Designing a minibinder against riboflavin synthase

How can a small helical protein hold on to a surface where greasy side chains lie among charges and exposed backbone? That is the problem posed by this site on bacterial riboflavin synthase: a binder must cover nonpolar patches without stranding the polar groups between them. Every structure and binding effect described here is computed, and none has been measured.

The target sequence is MFTGIVQGTAKVVSIDDKPNFRTHVVELPAHMLEGLETGASVANNGCCLTVTEINGARISFDLMKETLRITNLGDIQVGDEVNVERAAKFSDEIGGI

The starting binder, 85 residues long, is SKKKLRRALYPIVNQILQNADFDEEERAYLLRQFKPKIKYLVKKGVSKEDVERVVDMLFDMAGGHFDFDEEIKEEAVDMLRDVVQ

Folding the sequences together gives this model.
């Protein structure tokens, strides 16, 4: 798999509103976890976000309030599912952006 | 080397963060994004063919909030290109 996008759906398992940003924690399907590291890019409903924390299958993303305002991620509630996409290789991750 | 790459990436990010249009909240958020991203890029390494895309990505992380001067982005590209293989 060399130009492929690895994709699936992930359930939002927690949302934490902070003064400066919101944190979404999503549960990624197992096939998307291999090789995933903090700092990697993962699209959530087409919005490219940076992985800030990994706890097993639960992956954390921080979202700025402006991102919440201009995307449908601002309407997300715990229990909702989001589309998730990542590149199979680091070189595709950089080239895909 | 990883040391050289880290030493180039931090000044680039600092230049982005010092943009006068950011308020304290935006700067704090971006710092939380940039730290793990820099660590990740240093770990993976950056090739010369990817330098421009990496710089574009770093500036795009600062998002649609700001029109960055193209000259500033070009200076960042030159800086990063000098340290990668």
């Amino acid at each position: 798999m060399f130009t492929g996008i690895v994709q699936g759906t992930a359930k939002v398992v927690s949302i934490d509103d902070k003064p400066n940003f919101r944190t979404h924690v999503v549960e990624l399907p197992a096939h998307m976890l291999e090789g995933l590291e903090t700092g990697a890019s993962v699209a959530n409903n087409g919005c490219c976000l940076t992985v800030t924390e990994i706890n097993g299958a639960r992956i954390s993303f921080d979202l700025m309030k402006e991102t919440l305002r201009i995307t449908n991620l601002g309407d997300i509630q715990v229990g909702d599912e989001v589309n998730v996409e990542r590149a199979a290789k680091f070189s595709d991750e950089i080239g895909g952006i | 080397s990883k040391k050289k790459l880290r030493r180039a990436l931090y000044p680039i990010v600092n230049q982005i963060l010092q943009n006068a249009d950011f308020d304290e909240e935006e700067r704090a958020y971006l710092l939380r994004q940039f730290k793990p991203k820099i660590k990740y890029l240093v770990k993976k390494g950056v090739s010369k063919e990817d330098v421009e895309r990496v710089v574009d990505m770093l500036f795009d992380m600062a998002g649609g909030h700001f029109d960055f001067d193209e000259e500033i982005k070009e200076e960042a590209v030159d800086m990063l290109r000098d340290v990668v293989q």

The binder's second helix runs across the site, from the target's N20, F21, D62 and M64, past its G39 and S41, to its E37, F90 and E93. The third helix lies against the target's I94. Each mutant is compared with the parent, meaning the best design so far.

What happens when P changes to I at position 36 and M to I at position 79? The pair is predicted to be beneficial, and this mutant becomes the parent. In the binder's second helix, P36 lies against the target's T38, whereas I36 meets the target's T52. Isoleucine may suit the threonine's methyl group while relieving the strain proline puts on a helix. Position 79, in the fourth helix, makes no lasting target contact either way, but neither mutation is tested alone, so the credit cannot be assigned.

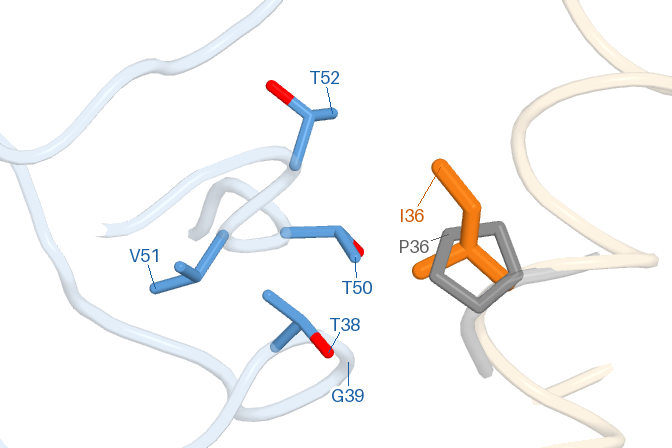
P to I at position 36 near the target's T38 and T52, with the old side chain gray, the new one orange and target residues blue. Each close-up shows one of several predicted models, with close polar atoms joined by dashes; the text goes by what most predictions agree on, which may be fewer bonds.

What does K to P at position 44 do? It is predicted to be strongly deleterious. The parent's K44, in the second helix, forms a salt bridge with the target's E37 and leans on its F90. The mutant cannot be placed on the target with confidence. Proline lacks lysine's charge and reach and can also distort a helix, and any of these could be responsible.

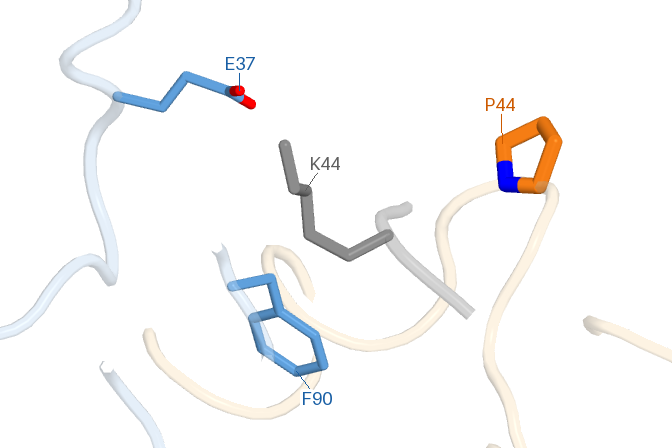
K to P at position 44, overlaid on the parent's pose, with the target's E37 and F90.

How does Y to M at position 29 fare? The mutation is predicted to be beneficial and is kept. Both side chains reach from the second helix to the target's F21, D62 and M64. The tyrosine's hydrogen bond to the backbone of D62 disappears, but the binder's Q33 now bonds to that residue's backbone, and the binder's F22 meets the target's M64. Flexible methionine may cover the patch while letting its neighbours settle closer.

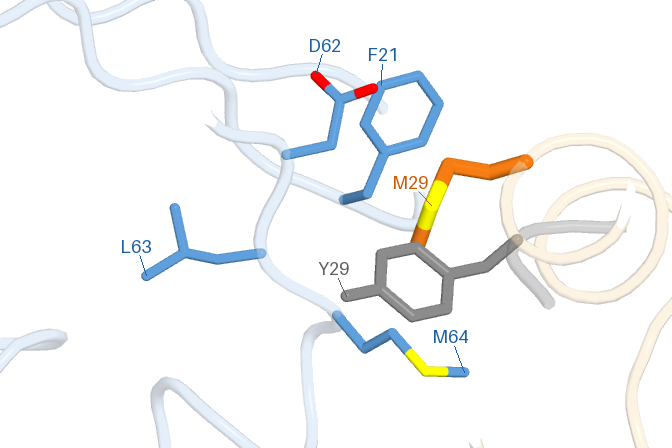
Y to M at position 29, with the target's F21, D62, L63 and M64.

What follows from M to V at position 29 together with M to L at position 61? This combination is predicted to be deleterious, so both methionines stay. V29 touches the same target residues as M29, while L61, in the third helix, loses a faint contact with the target's T50 and M64. The binder also moves: its K4 reaches the target's I94, its D50 leaves that residue, and its R53 lets go of the target's G95. Either mutation could be behind this.

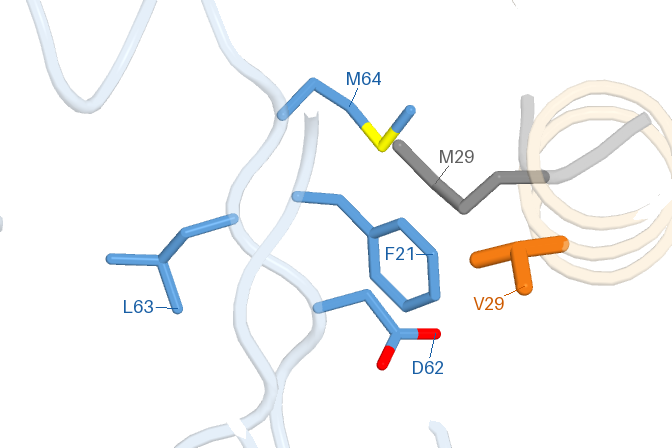
M to V at position 29, with the target's F21, D62, L63 and M64.

What is the effect of M to L at position 57? It is predicted to be neutral, and the parent stands. From the third helix, both side chains just graze the target's S41 and I94. Leucine is similarly sized and nonpolar, so it probably fills the same role.

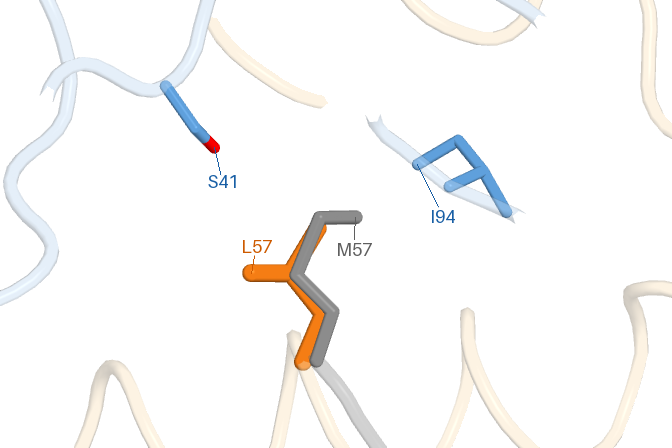
M to L at position 57, with the target's S41 and I94.

What comes of K to H at position 37? The change is predicted to be highly deleterious. In the second helix, the parent's K37 hydrogen-bonds to the target's S41 and G39 backbone and lies along its T50. With histidine, no reliable binding arrangement emerges. A shorter, mostly uncharged ring probably cannot reach and satisfy these partners as the lysine's amino group does.

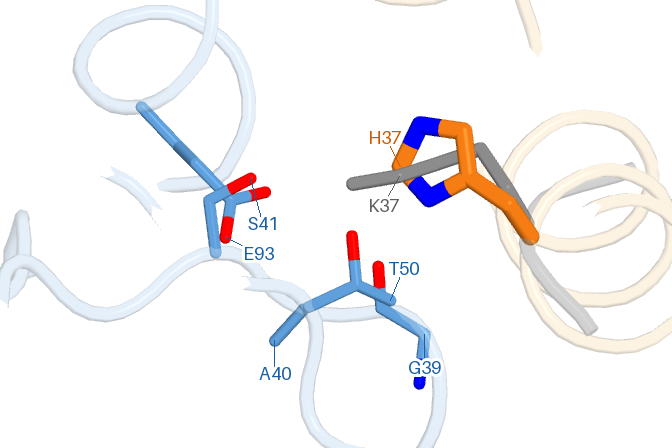
K to H at position 37, with the target's G39, A40, S41 and T50.

How does the binder respond to Q to D at position 33? This mutation is predicted to be beneficial, and it passes into the parent. Q33, in the second helix, hydrogen-bonds to the backbone of the target's D62. D33 instead sits against D62, bringing like charges close, and the binder's M29 loses touch with the target's M64. These contacts do not explain the gain.

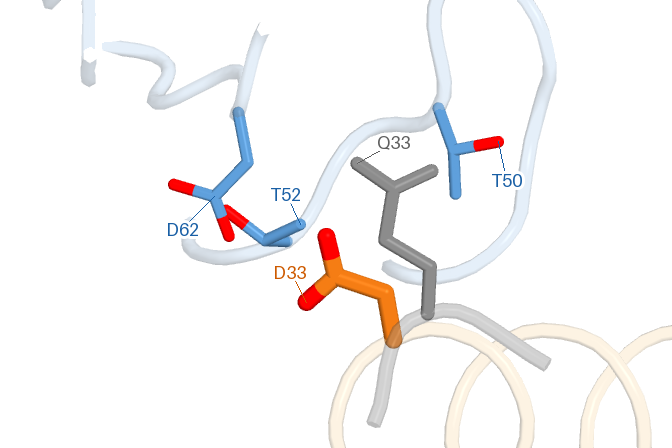
Q to D at position 33, with the target's T50, T52 and D62.

What does D to Y at position 69 bring? It is predicted to be strongly deleterious. Neither residue at this loop position has a lasting target contact, yet the binder repositions. Its D50 and R53 leave the target's I94 and its F22 leaves the target's M64, while its K4 and Q15 move onto those two spots. The cause may lie within the binder, perhaps in the shape of the loop.

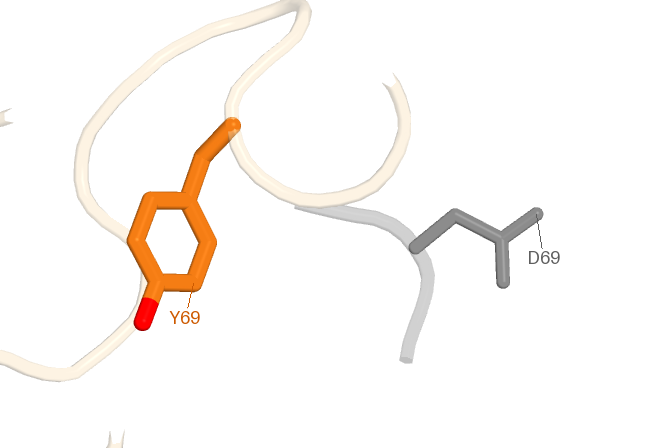
D to Y at position 69, with the parent overlaid on the mutant's pose and no target residue close enough to draw.

What about D to Q at position 60 with F to K at position 68? Together they are predicted to be neutral, and neither is kept. Q60, in the third helix, brushes the target's C48, which D60 does not, and loop position 68 stays clear of the target. The binder's R32 loses its salt bridge to the target's D62 as the binder's M29 regains the target's M64, with little net effect.

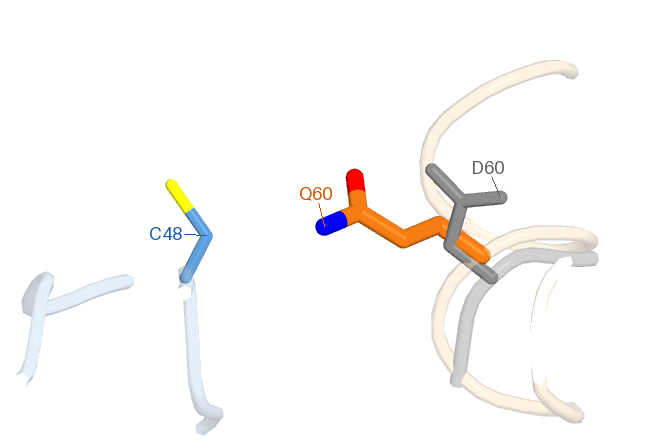
D to Q at position 60, with the target's C48.

What results from D to G at position 23 plus E to I at position 26? The double mutant is predicted to be severely deleterious. The parent's D23, in a loop, hydrogen-bonds to the target's N20, and its E26, in the second helix, rests against the target's N20 and M64. G23 offers no lasting contact, I26 meets the target's K18 and F21 instead, and the binder shifts so that its D50 and R53 lose the target's I94. Losing the hold on N20 is a plausible cause, though the two mutations cannot be separated.

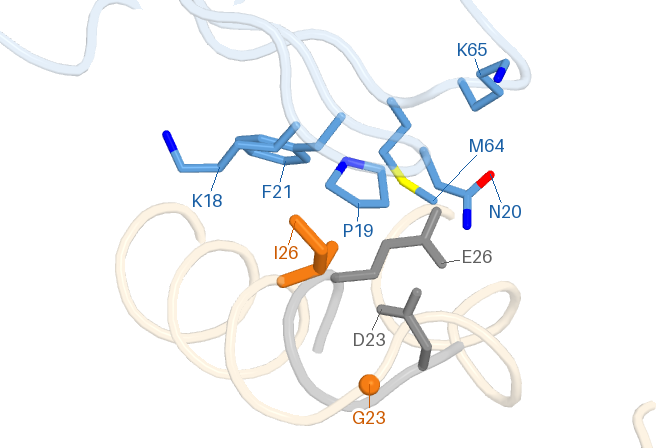
D to G at position 23 and E to I at position 26, with the target's K18, N20, F21 and M64.

How do S to A at position 47 and V to A at position 77 turn out? They are predicted to be neutral, leaving the parent in place. These positions, in a loop and the fourth helix, do not engage the target before or after. Again the binder's R32 gives up its salt bridge and its M29 regains the target's M64.

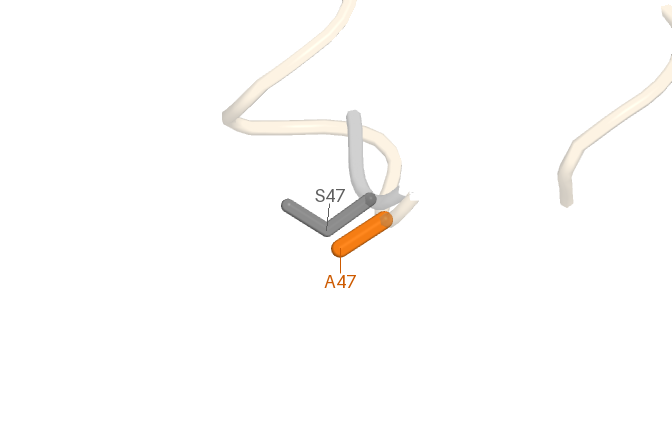
S to A at position 47, with no target residue near enough to show.

What happens with K to R at position 43? The swap is predicted to be neutral and is not adopted. Both residues form a salt bridge from the second helix to the target's E37. Arginine adds a hydrogen bond to the backbone of the target's T38, but an extra bond need not bring a gain, perhaps because it merely replaces one to water.

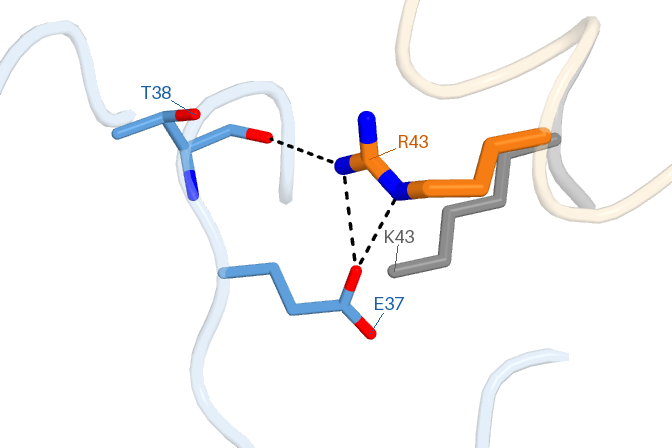
K to R at position 43, with the target's E37 and T38.

Where does V to A at position 83 lead? It is predicted to be neutral, so valine stays. Near the end of the fourth helix, neither side chain engages the target, which fits the lack of change.

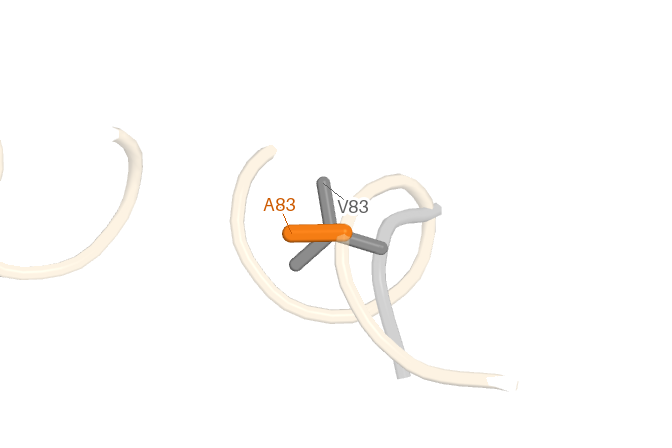
V to A at position 83, with no target residue within drawing range.

What does G to K at position 64 do? This mutation is predicted to be neutral and is set aside. The binder's loop glycine has no lasting target contact, and lysine only skims the target's I70, probably too lightly to matter.

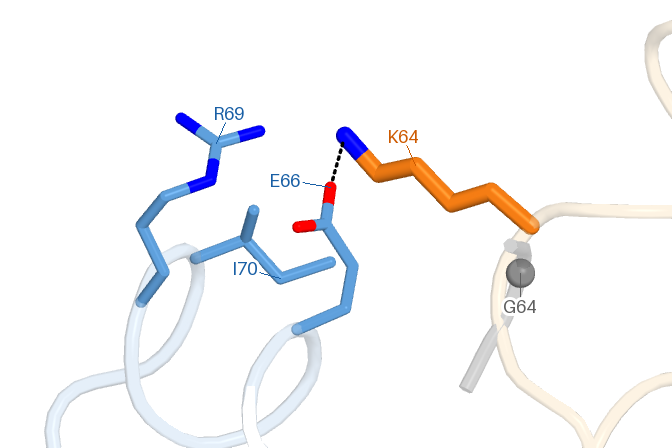
G to K at position 64, with the target's E66, R69 and I70.

How does M to T at position 57 fare? It is predicted to be strongly deleterious. In the current parent, M57 rests on the target's I94, but T57 loses that contact. The binder moves, its K4 reaching the target's I94 and G95 while its D23 loses the hydrogen bond to the target's N20. Since leucine is tolerated here, threonine is probably too short and polar, or too poorly suited to a helix.

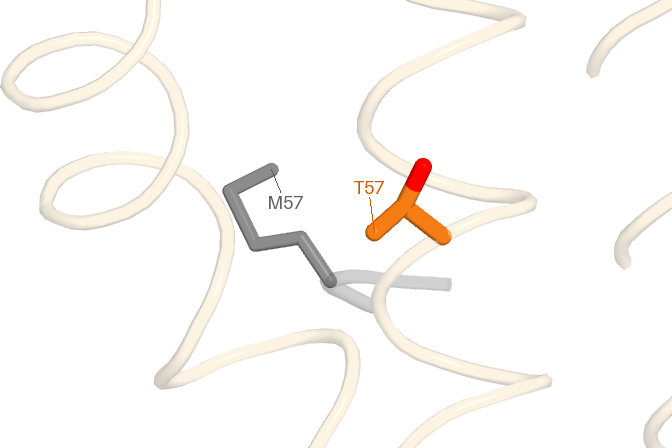
M to T at position 57, with the parent overlaid on the mutant's pose and no target residue close enough to draw.

What is the effect of D to S at position 23? The change is predicted to be neutral, and the parent is retained. Serine preserves the loop's hydrogen bond to the target's N20, and the binder's E25 adds another. A negative charge therefore seems dispensable here when the polar contact survives.

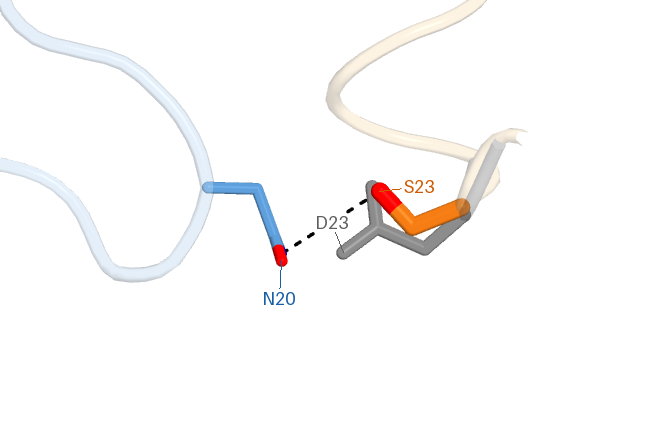
D to S at position 23, with the target's N20.

What follows from L to A at position 31? It is predicted to be neutral and is not kept. Although in the second helix, neither side chain holds a target contact. The binder's H65 gains the target's E66, and the binder's R32 once more loses its salt bridge at no evident cost.

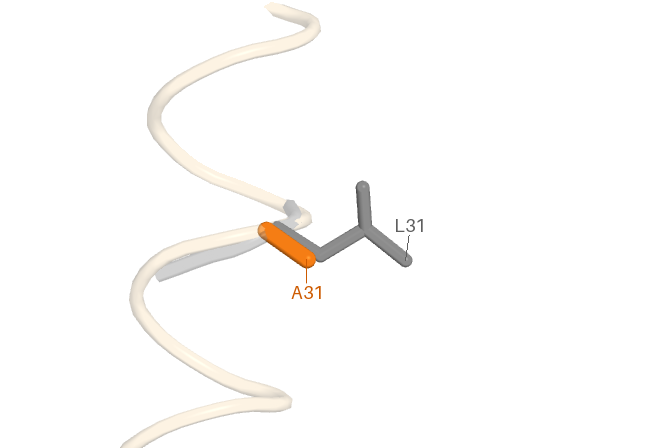
L to A at position 31, with no target residue near enough to show.

The best design carries Y to M at position 29, Q to D at position 33, P to I at position 36 and M to I at position 79. It is predicted to bind far better than the starting binder, and its interface is modelled with confidence.

Its sequence is SKKKLRRALYPIVNQILQNADFDEEERAMLLRDFKIKIKYLVKKGVSKEDVERVVDMLFDMAGGHFDFDEEIKEEAVDILRDVVQ

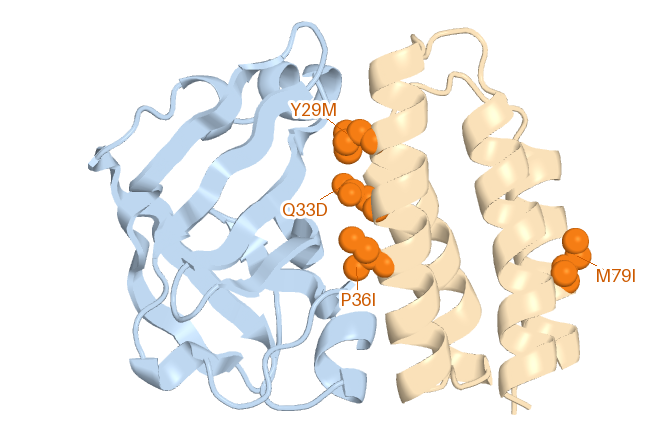
The final complex, with the target pale blue, the binder pale orange and the side chains that differ from the start as orange spheres.

What does this target want from a binder? Along the second helix, the predictions favor lysine at position 37 for the target's G39 backbone and S41, and positive side chains at 43 and 44 for its E37, with either lysine or arginine serving at 43. The binder's Y40 spans the target's E37, F90 and E93, though it is never varied. Methionine is favored over tyrosine at 29, beside the target's F21, and aspartate over glutamine at 33, for reasons that remain unclear. Isoleucine at 36, against the target's T38 and T52, is supported only together with isoleucine at 79.

On the flanks, the predictions favor a small hydrogen-bonding side chain at binder position 23 for the target's N20, and a sizeable nonpolar one, methionine or leucine, at 57, which joins the binder's D50, R53 and V54 around the target's I94. They disfavor proline at 44, histidine at 37, threonine at 57 and, despite its lack of target contact, tyrosine at 69. They also argue against pairing glycine at 23 with isoleucine at 26, or valine at 29 with leucine at 61.